# Substitutions in a minibinder against a YgiT-type zinc finger protein

The target is a bacterial YgiT-type zinc finger protein, or possibly one domain of it. Its binding site spans a helix, strands and nearby loops.

Target sequence: MYGYRCEFCEGTVTPKKVSREAFKHKKGFIILEDIIIGVCDACGSRYYSADILHAVNAIANGTKPFERIEKIPVAHLSAS

Starting minibinder, 84 residues: NKEEFVRVANERADKIMRYVDERGRATAGEEEIYQLIAQADEYDSAREMARDLEEMIEELRGKVSKRVIEIAEELYRELKRLAQ

Co-folded model of the target and the binder:
């Protein structure tokens, strides 16, 4: 899974444990907690295993449960 | 019609996922474009979807594999045809 060459540079994609990773969807985000992703040690590019994509899909289509829904703050920024 | 453009989009999402499965991984950009395509049923029209897809292709060119971009461009052409 990890230890492969980065697609964008000469770096090596190495495992990194992240407490939260957000996956953008048209209607919002799905957040996976406590997962391992790939990060290029030179340029910082992020990589997901195929299993992660399948899990996100399953949550999005309702075949895998999620734990909770979080509200996301939204605001307009005034020039100041 | 909606049923047709969603079917065409799902076929392309399946192609992308097969390529992801073959490699065992995807870049973050590849996940993003895959999710747009896989969520075709969230669009009201092929024209609306084609607009978003075009923007994402241009944003992600050079940040995703050539194969994924080619699949996305195939879908874009089909969506434009269906939007006529």
């Amino acid at each position: 899974m990890y230890g492969y060459r980065c697609e964008f540079c000469e770096g090596t994609v190495t495992p990194k444990k992240v407490s939260r990773e957000a996956f953008k969807h048209k209607k919002g985000f799905i957040i996976l907690e406590d997962i391992i992703i790939g990060v290029c040690d030179a340029c910082g590019s992020r990589y997901y295993s195929a299993d992660i994509l399948h899990a996100v899909n399953a949550i999005a289509n309702g075949t895998k449960p999620f734990e909770r829904i979080e509200k996301i703050p939204v605001a307009h920024l005034s020039a100041s | 019609n909606k049923e047709e453009f969603v079917r065409v989009a799902n076929e392309r999402a399946d192609k992308i996922m097969r390529y992801v499965d073959e490699r065992g991984r995807a870049t973050a950009g590849e996940e993003e474009i895959y999710q747009l395509i896989a969520q075709a049923d969230e669009y009201d029209s092929a024209r609306e979807m084609a607009r978003d897809l075009e923007e994402m292709i241009e944003e992600l060119r050079g940040k995703v594999s050539k194969r994924v971009i080619e699949i996305a461009e195939e879908l874009y052409r089909e969506l434009k045809r269906l939007a006529q």

On the target, the site includes helix residues from A50 to A60, strand residues F23 and R46 to S49, and loop residues Y4, E7, F8 and H25 to K27. All structures and binding effects here, however plausible, are computed rather than measured. Each design is built on the running best, initially the starting minibinder, and compared with it.

## E to L at position 42

Does E to L at binder position 42 improve predicted binding? Yes. In the binder's second helix, the glutamate lies against target K26 and K27, forming a salt bridge with the latter. Leucine loses the bridge but keeps both neighbours, perhaps suiting the lysines' hydrocarbon stems. This design becomes the running best.

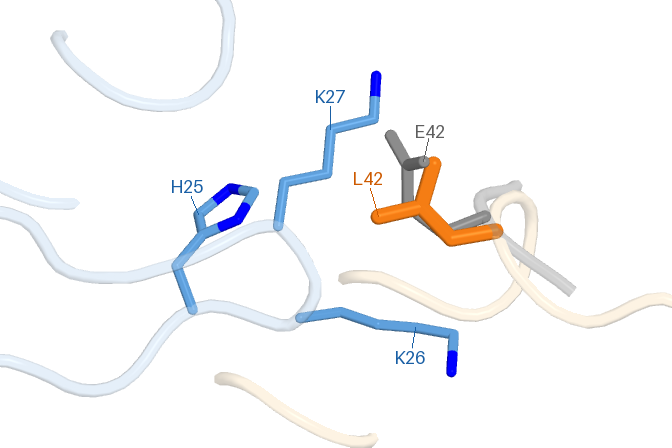
E to L at position 42, with the old side chain gray, the new one orange, and target H25, K26 and K27 blue. The close-ups each come from a single predicted structure, whose polar contacts are dashed; the text counts only contacts that most of the models share.

## Q to M at position 35

Does Q to M at position 35 send predicted binding up, down or neither? Up. Glutamine, in the second helix, only grazes target K24, V56 and N57. Methionine settles against the last two, suggesting that a flexible nonpolar chain fills this space better. The substitution is carried forward.

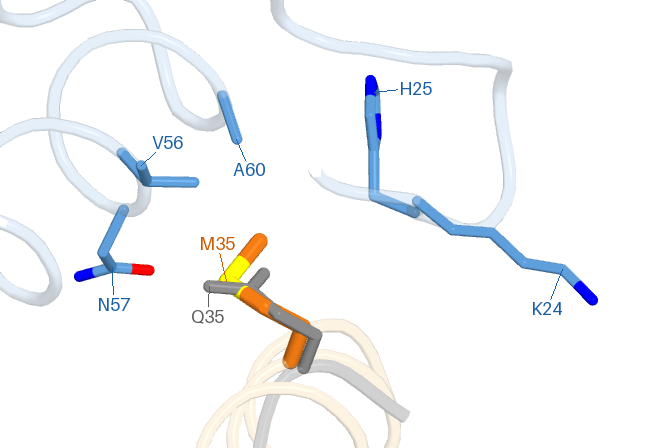
Q to M at position 35, near target H25, V56 and N57.

## V to W at position 20

How does V to W at position 20 affect the computed favourability of binding? It falls sharply. Valine, in the first helix, fits against target A50 and L53. Tryptophan keeps only the latter, while binder M17 and E31 lose contact with target L53 amid other shifts. The ring is probably too bulky, and valine stays.

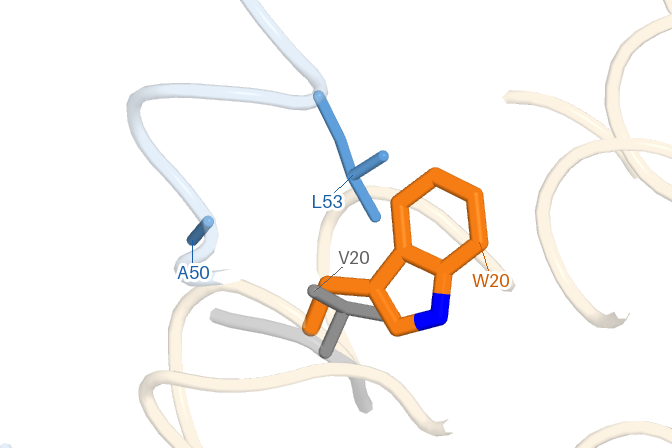
V to W at position 20, beside target A50 and L53.

## A to V at position 26, E to M at 31, Q to N at 39

Do valine at 26, methionine at 31 and asparagine at 39 improve predicted binding? No, they weaken it. Binder V26 keeps the strand's backbone hydrogen bond to target Y48, and binder M31 keeps glutamate's neighbours. The shorter N39, in the binder's second helix, loses hydrogen bonds to target H25 and the K26 backbone. That loss may matter, but no substitution is isolated, and none is kept.

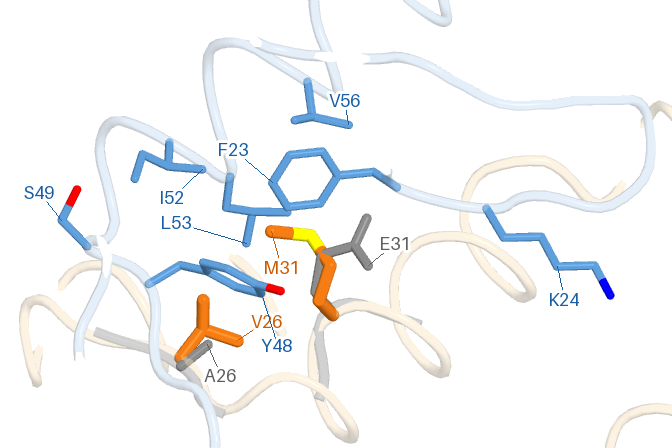
E to M at position 31 and A to V at 26, near target F23, Y48 and L53.

## R to M at position 25

Is predicted binding up, down or flat with R to M at position 25? Down. On the binder's strand, arginine rests against target Y4 and forms a salt bridge with target E7. Methionine touches target Y4 and Y47, which apparently cannot make up for the lost charge pair. Arginine stays.

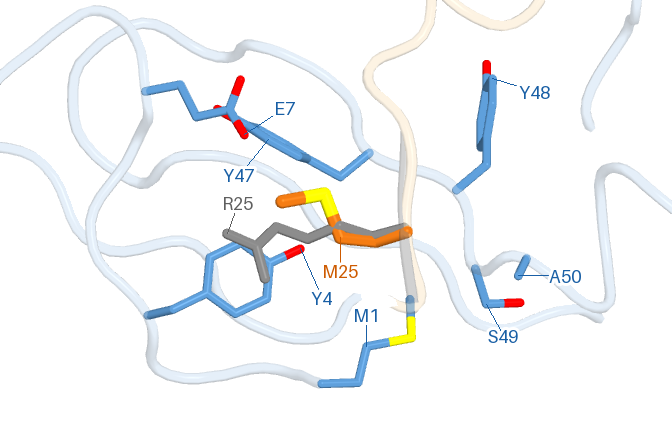
R to M at position 25, near target Y4, E7 and Y47.

## K to R at position 63

What does K to R at position 63 do to the modelled favourability of binding? It leaves it about the same. Both positive side chains only brush target F8 from a binder loop. The running best stands.

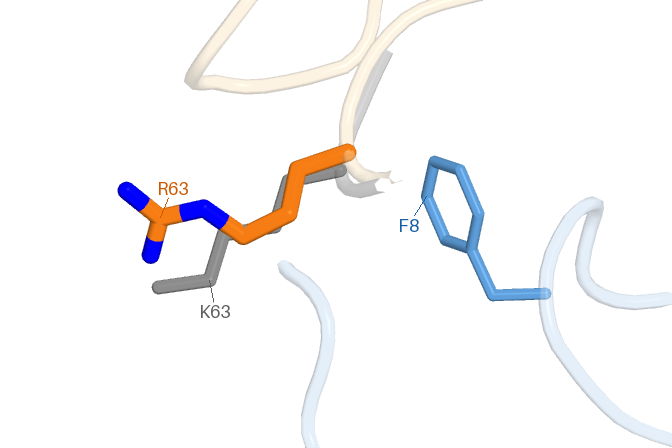
K to R at position 63, near target F8.

## G to V at position 62

Does G to V at position 62 improve predicted binding? No, it is roughly neutral. This loop position hardly reaches target F8, even with valine's added bulk. The substitution is not kept.

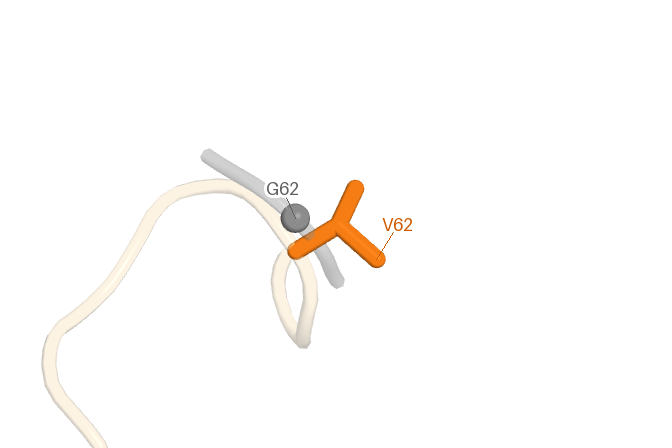
G to V at position 62, with no target residue close enough to draw.

## R to E at position 25, E to A at 48, S to Q at 65

Which way does predicted binding move with glutamate at 25, alanine at 48 and glutamine at 65? Far down. Binder E25 puts a negative charge beside target E7 in place of a salt bridge, and A48, in the binder's third helix, loses a bridge to target K26. Binder loop residue Q65 gains a hydrogen bond to target E7. Repulsion plausibly contributes, though the effects are not separated. All three are dropped.

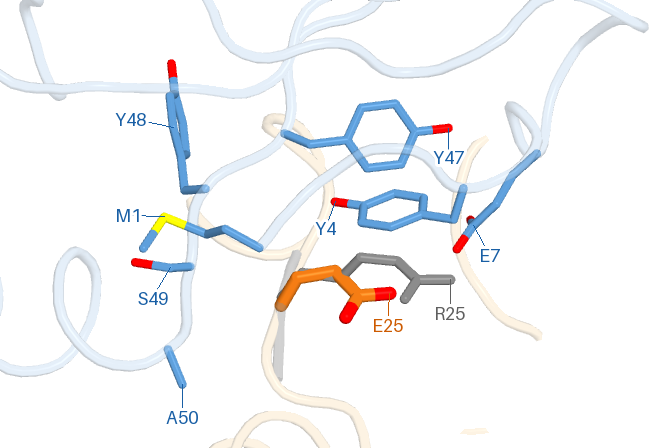
R to E at position 25, near target Y4 and E7.

## R to F at position 25

How does the computed favourability of binding respond to R to F at position 25? It goes down. The ring lies against target Y4, E7 and Y47 but cannot form arginine's salt bridge. As with methionine, nonpolar contact seems a poor exchange for charge, and arginine stays.

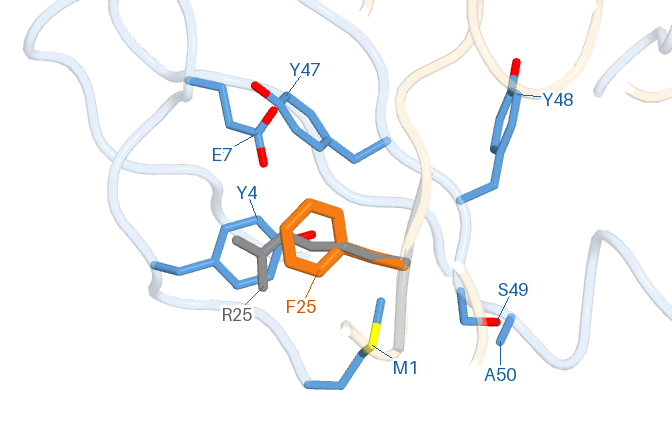
R to F at position 25, beside target Y4, E7 and Y47.

## V to S at position 20

Does V to S at position 20 strengthen predicted binding? No, it makes it worse. Small, polar serine scarcely reaches target A50 and L53, which valine covers. Together with the tryptophan result, this suggests a spot suited to a modest nonpolar side chain. Valine remains.

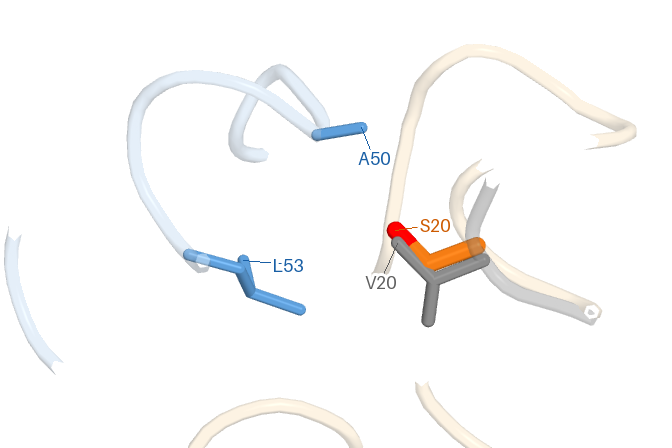
V to S at position 20, near target A50 and L53.

## M to T at position 17, R to K at 23, R to V at 25

Does predicted binding rise, fall or hold with threonine at 17, lysine at 23 and valine at 25? It falls steeply. In the binder's first helix, T17 keeps target H54 but loses L53, while binder K23 preserves a salt bridge to target E7. Binder V25 loses its own bridge to that glutamate. Either loss could contribute, and the design is set aside.

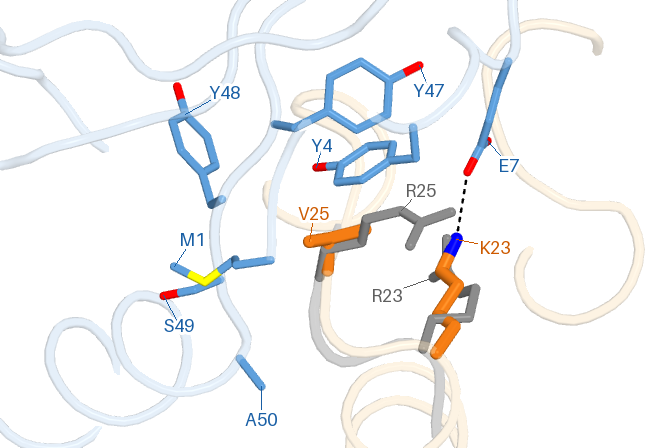
R to V at position 25 and R to K at 23, near target Y4, E7 and Y47.

## K to A at position 63

How is the modelled favourability of binding affected by K to A at position 63? It is essentially unaffected. Alanine, like lysine, makes only glancing contact with target F8, so this loop charge seems to matter little. The running best is unchanged.

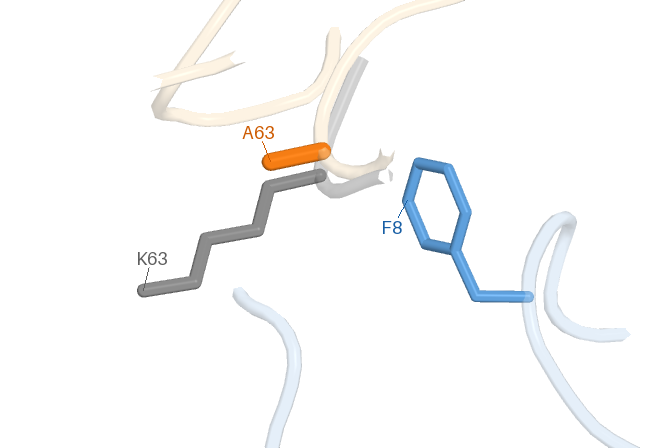
K to A at position 63, near target F8.

## A to V at position 26, E to L at 31, G to S at 62

Do valine at 26, leucine at 31 and serine at 62 improve predicted binding? Yes. Binder V26 keeps its backbone bond to target Y48 and its contact with L53, and now also leans on that tyrosine. In the second helix, leucine replaces a charge amid target F23, Y48 and L53, while binder S62 stays peripheral. Binder Y34 and M35 gain contacts with target L53 and H25, respectively.

A better match to the hydrophobic patch is a likely explanation, but no single substitution earns the credit, and valine at 26 also appears in an earlier, poorer design. All three enter the running best.

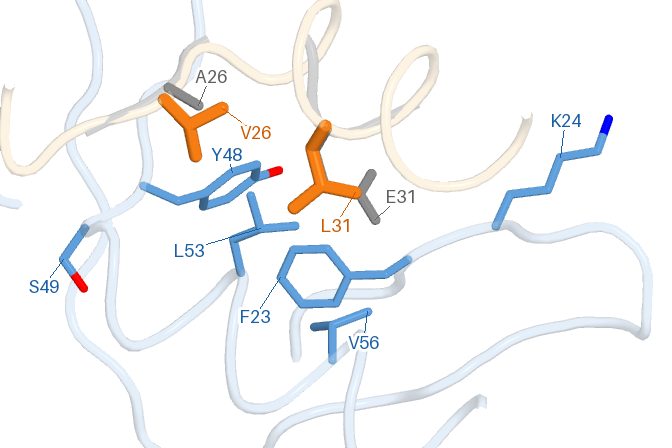
A to V at position 26 and E to L at 31, near target F23, Y48 and L53.

## Y to Q at position 34

Is predicted binding up, down or flat after Y to Q at position 34? Down. Glutamine, in the second helix, still touches target L53 and hydrogen bonds to target N57, but no longer lies against that asparagine as tyrosine does. The ring's broad surface probably helps, and tyrosine stays.

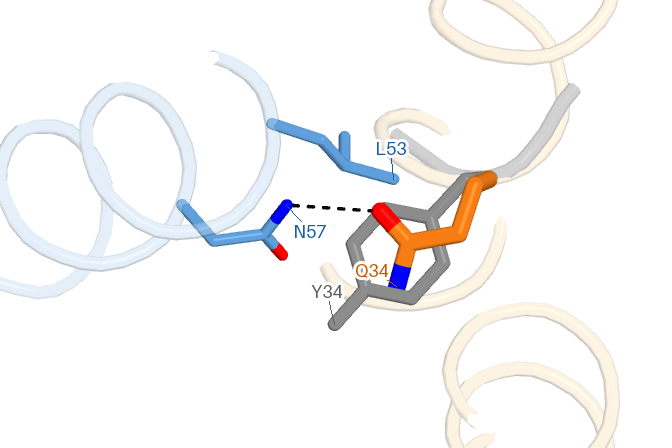
Y to Q at position 34, beside target L53 and N57.

## R to A at position 25, Q to S at 39, E to R at 48

What happens to the computed favourability of binding with alanine at 25, serine at 39 and arginine at 48? It drops. Alanine loses the salt bridge to target E7, and serine loses the hydrogen bonds to target H25 and K26. Arginine gives up only a faint contact with target K26. The first two losses seem the likelier causes, and nothing is carried forward.

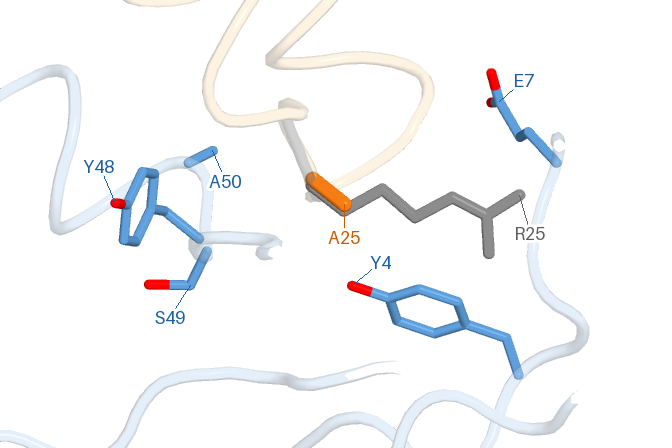
R to A at position 25, near target Y4 and E7.

## V to A at position 26, Q to Y at 39, L to I at 42

Do alanine at 26, tyrosine at 39 and isoleucine at 42 improve predicted binding? No, they make it much worse. Alanine keeps the backbone bond but loses snug contact with target Y48 and L53. Tyrosine trades hydrogen bonds to target H25 and K26 for ones to target N57, which binder M35 no longer rests against. Isoleucine loses target K27. The blame cannot be apportioned, and the running best stands.

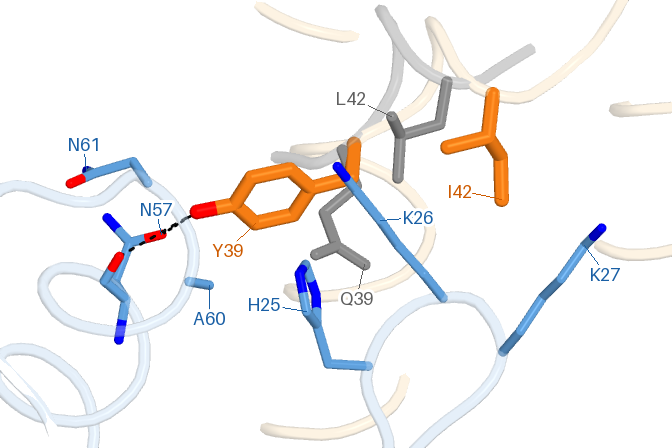
Q to Y at position 39 and L to I at 42, near target H25, K26, K27 and N57.

## The overall best design

The best design carries A to V at position 26, E to L at 31, Q to M at 35, E to L at 42 and G to S at 62. Its predicted binding is far better than the starting minibinder's, and its interface is modelled with confidence.

Final sequence: NKEEFVRVANERADKIMRYVDERGRVTAGELEIYMLIAQADLYDSAREMARDLEEMIEELRSKVSKRVIEIAEELYRELKRLAQ

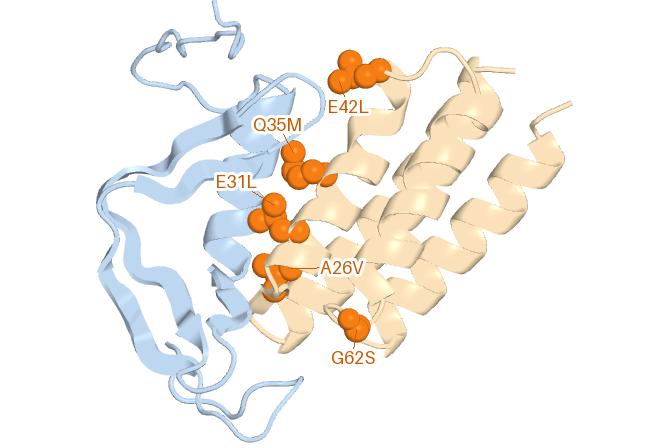
The final complex, with the target pale blue, the binder pale orange, and side chains that differ from the start as orange spheres.

## What does this target want from a binder?

The predictions favour nonpolar side chains around target F23, Y48, A50, L53 and V56: valine at binder position 20, methionine at 35, tyrosine's ring at 34 and, with support only in combination, valine at 26 and leucine at 31. Leucine at 42 is preferred to glutamate beside target K26 and K27.

Polar contacts frame this patch in the model. Binder positions 24, 26 and 28 form backbone hydrogen bonds with target A50, Y48 and R46. Arginine is favoured at 25, joining binder R23 in pairing with target E7. Glutamine at 39 appears to suit target H25 and K26, although it is never changed alone.

The predictions argue against neutral or negative residues at 25, a very bulky or small polar residue at 20, and trading the ring at 34 for glutamine. Single substitutions at loop positions 62 and 63 make little predicted difference.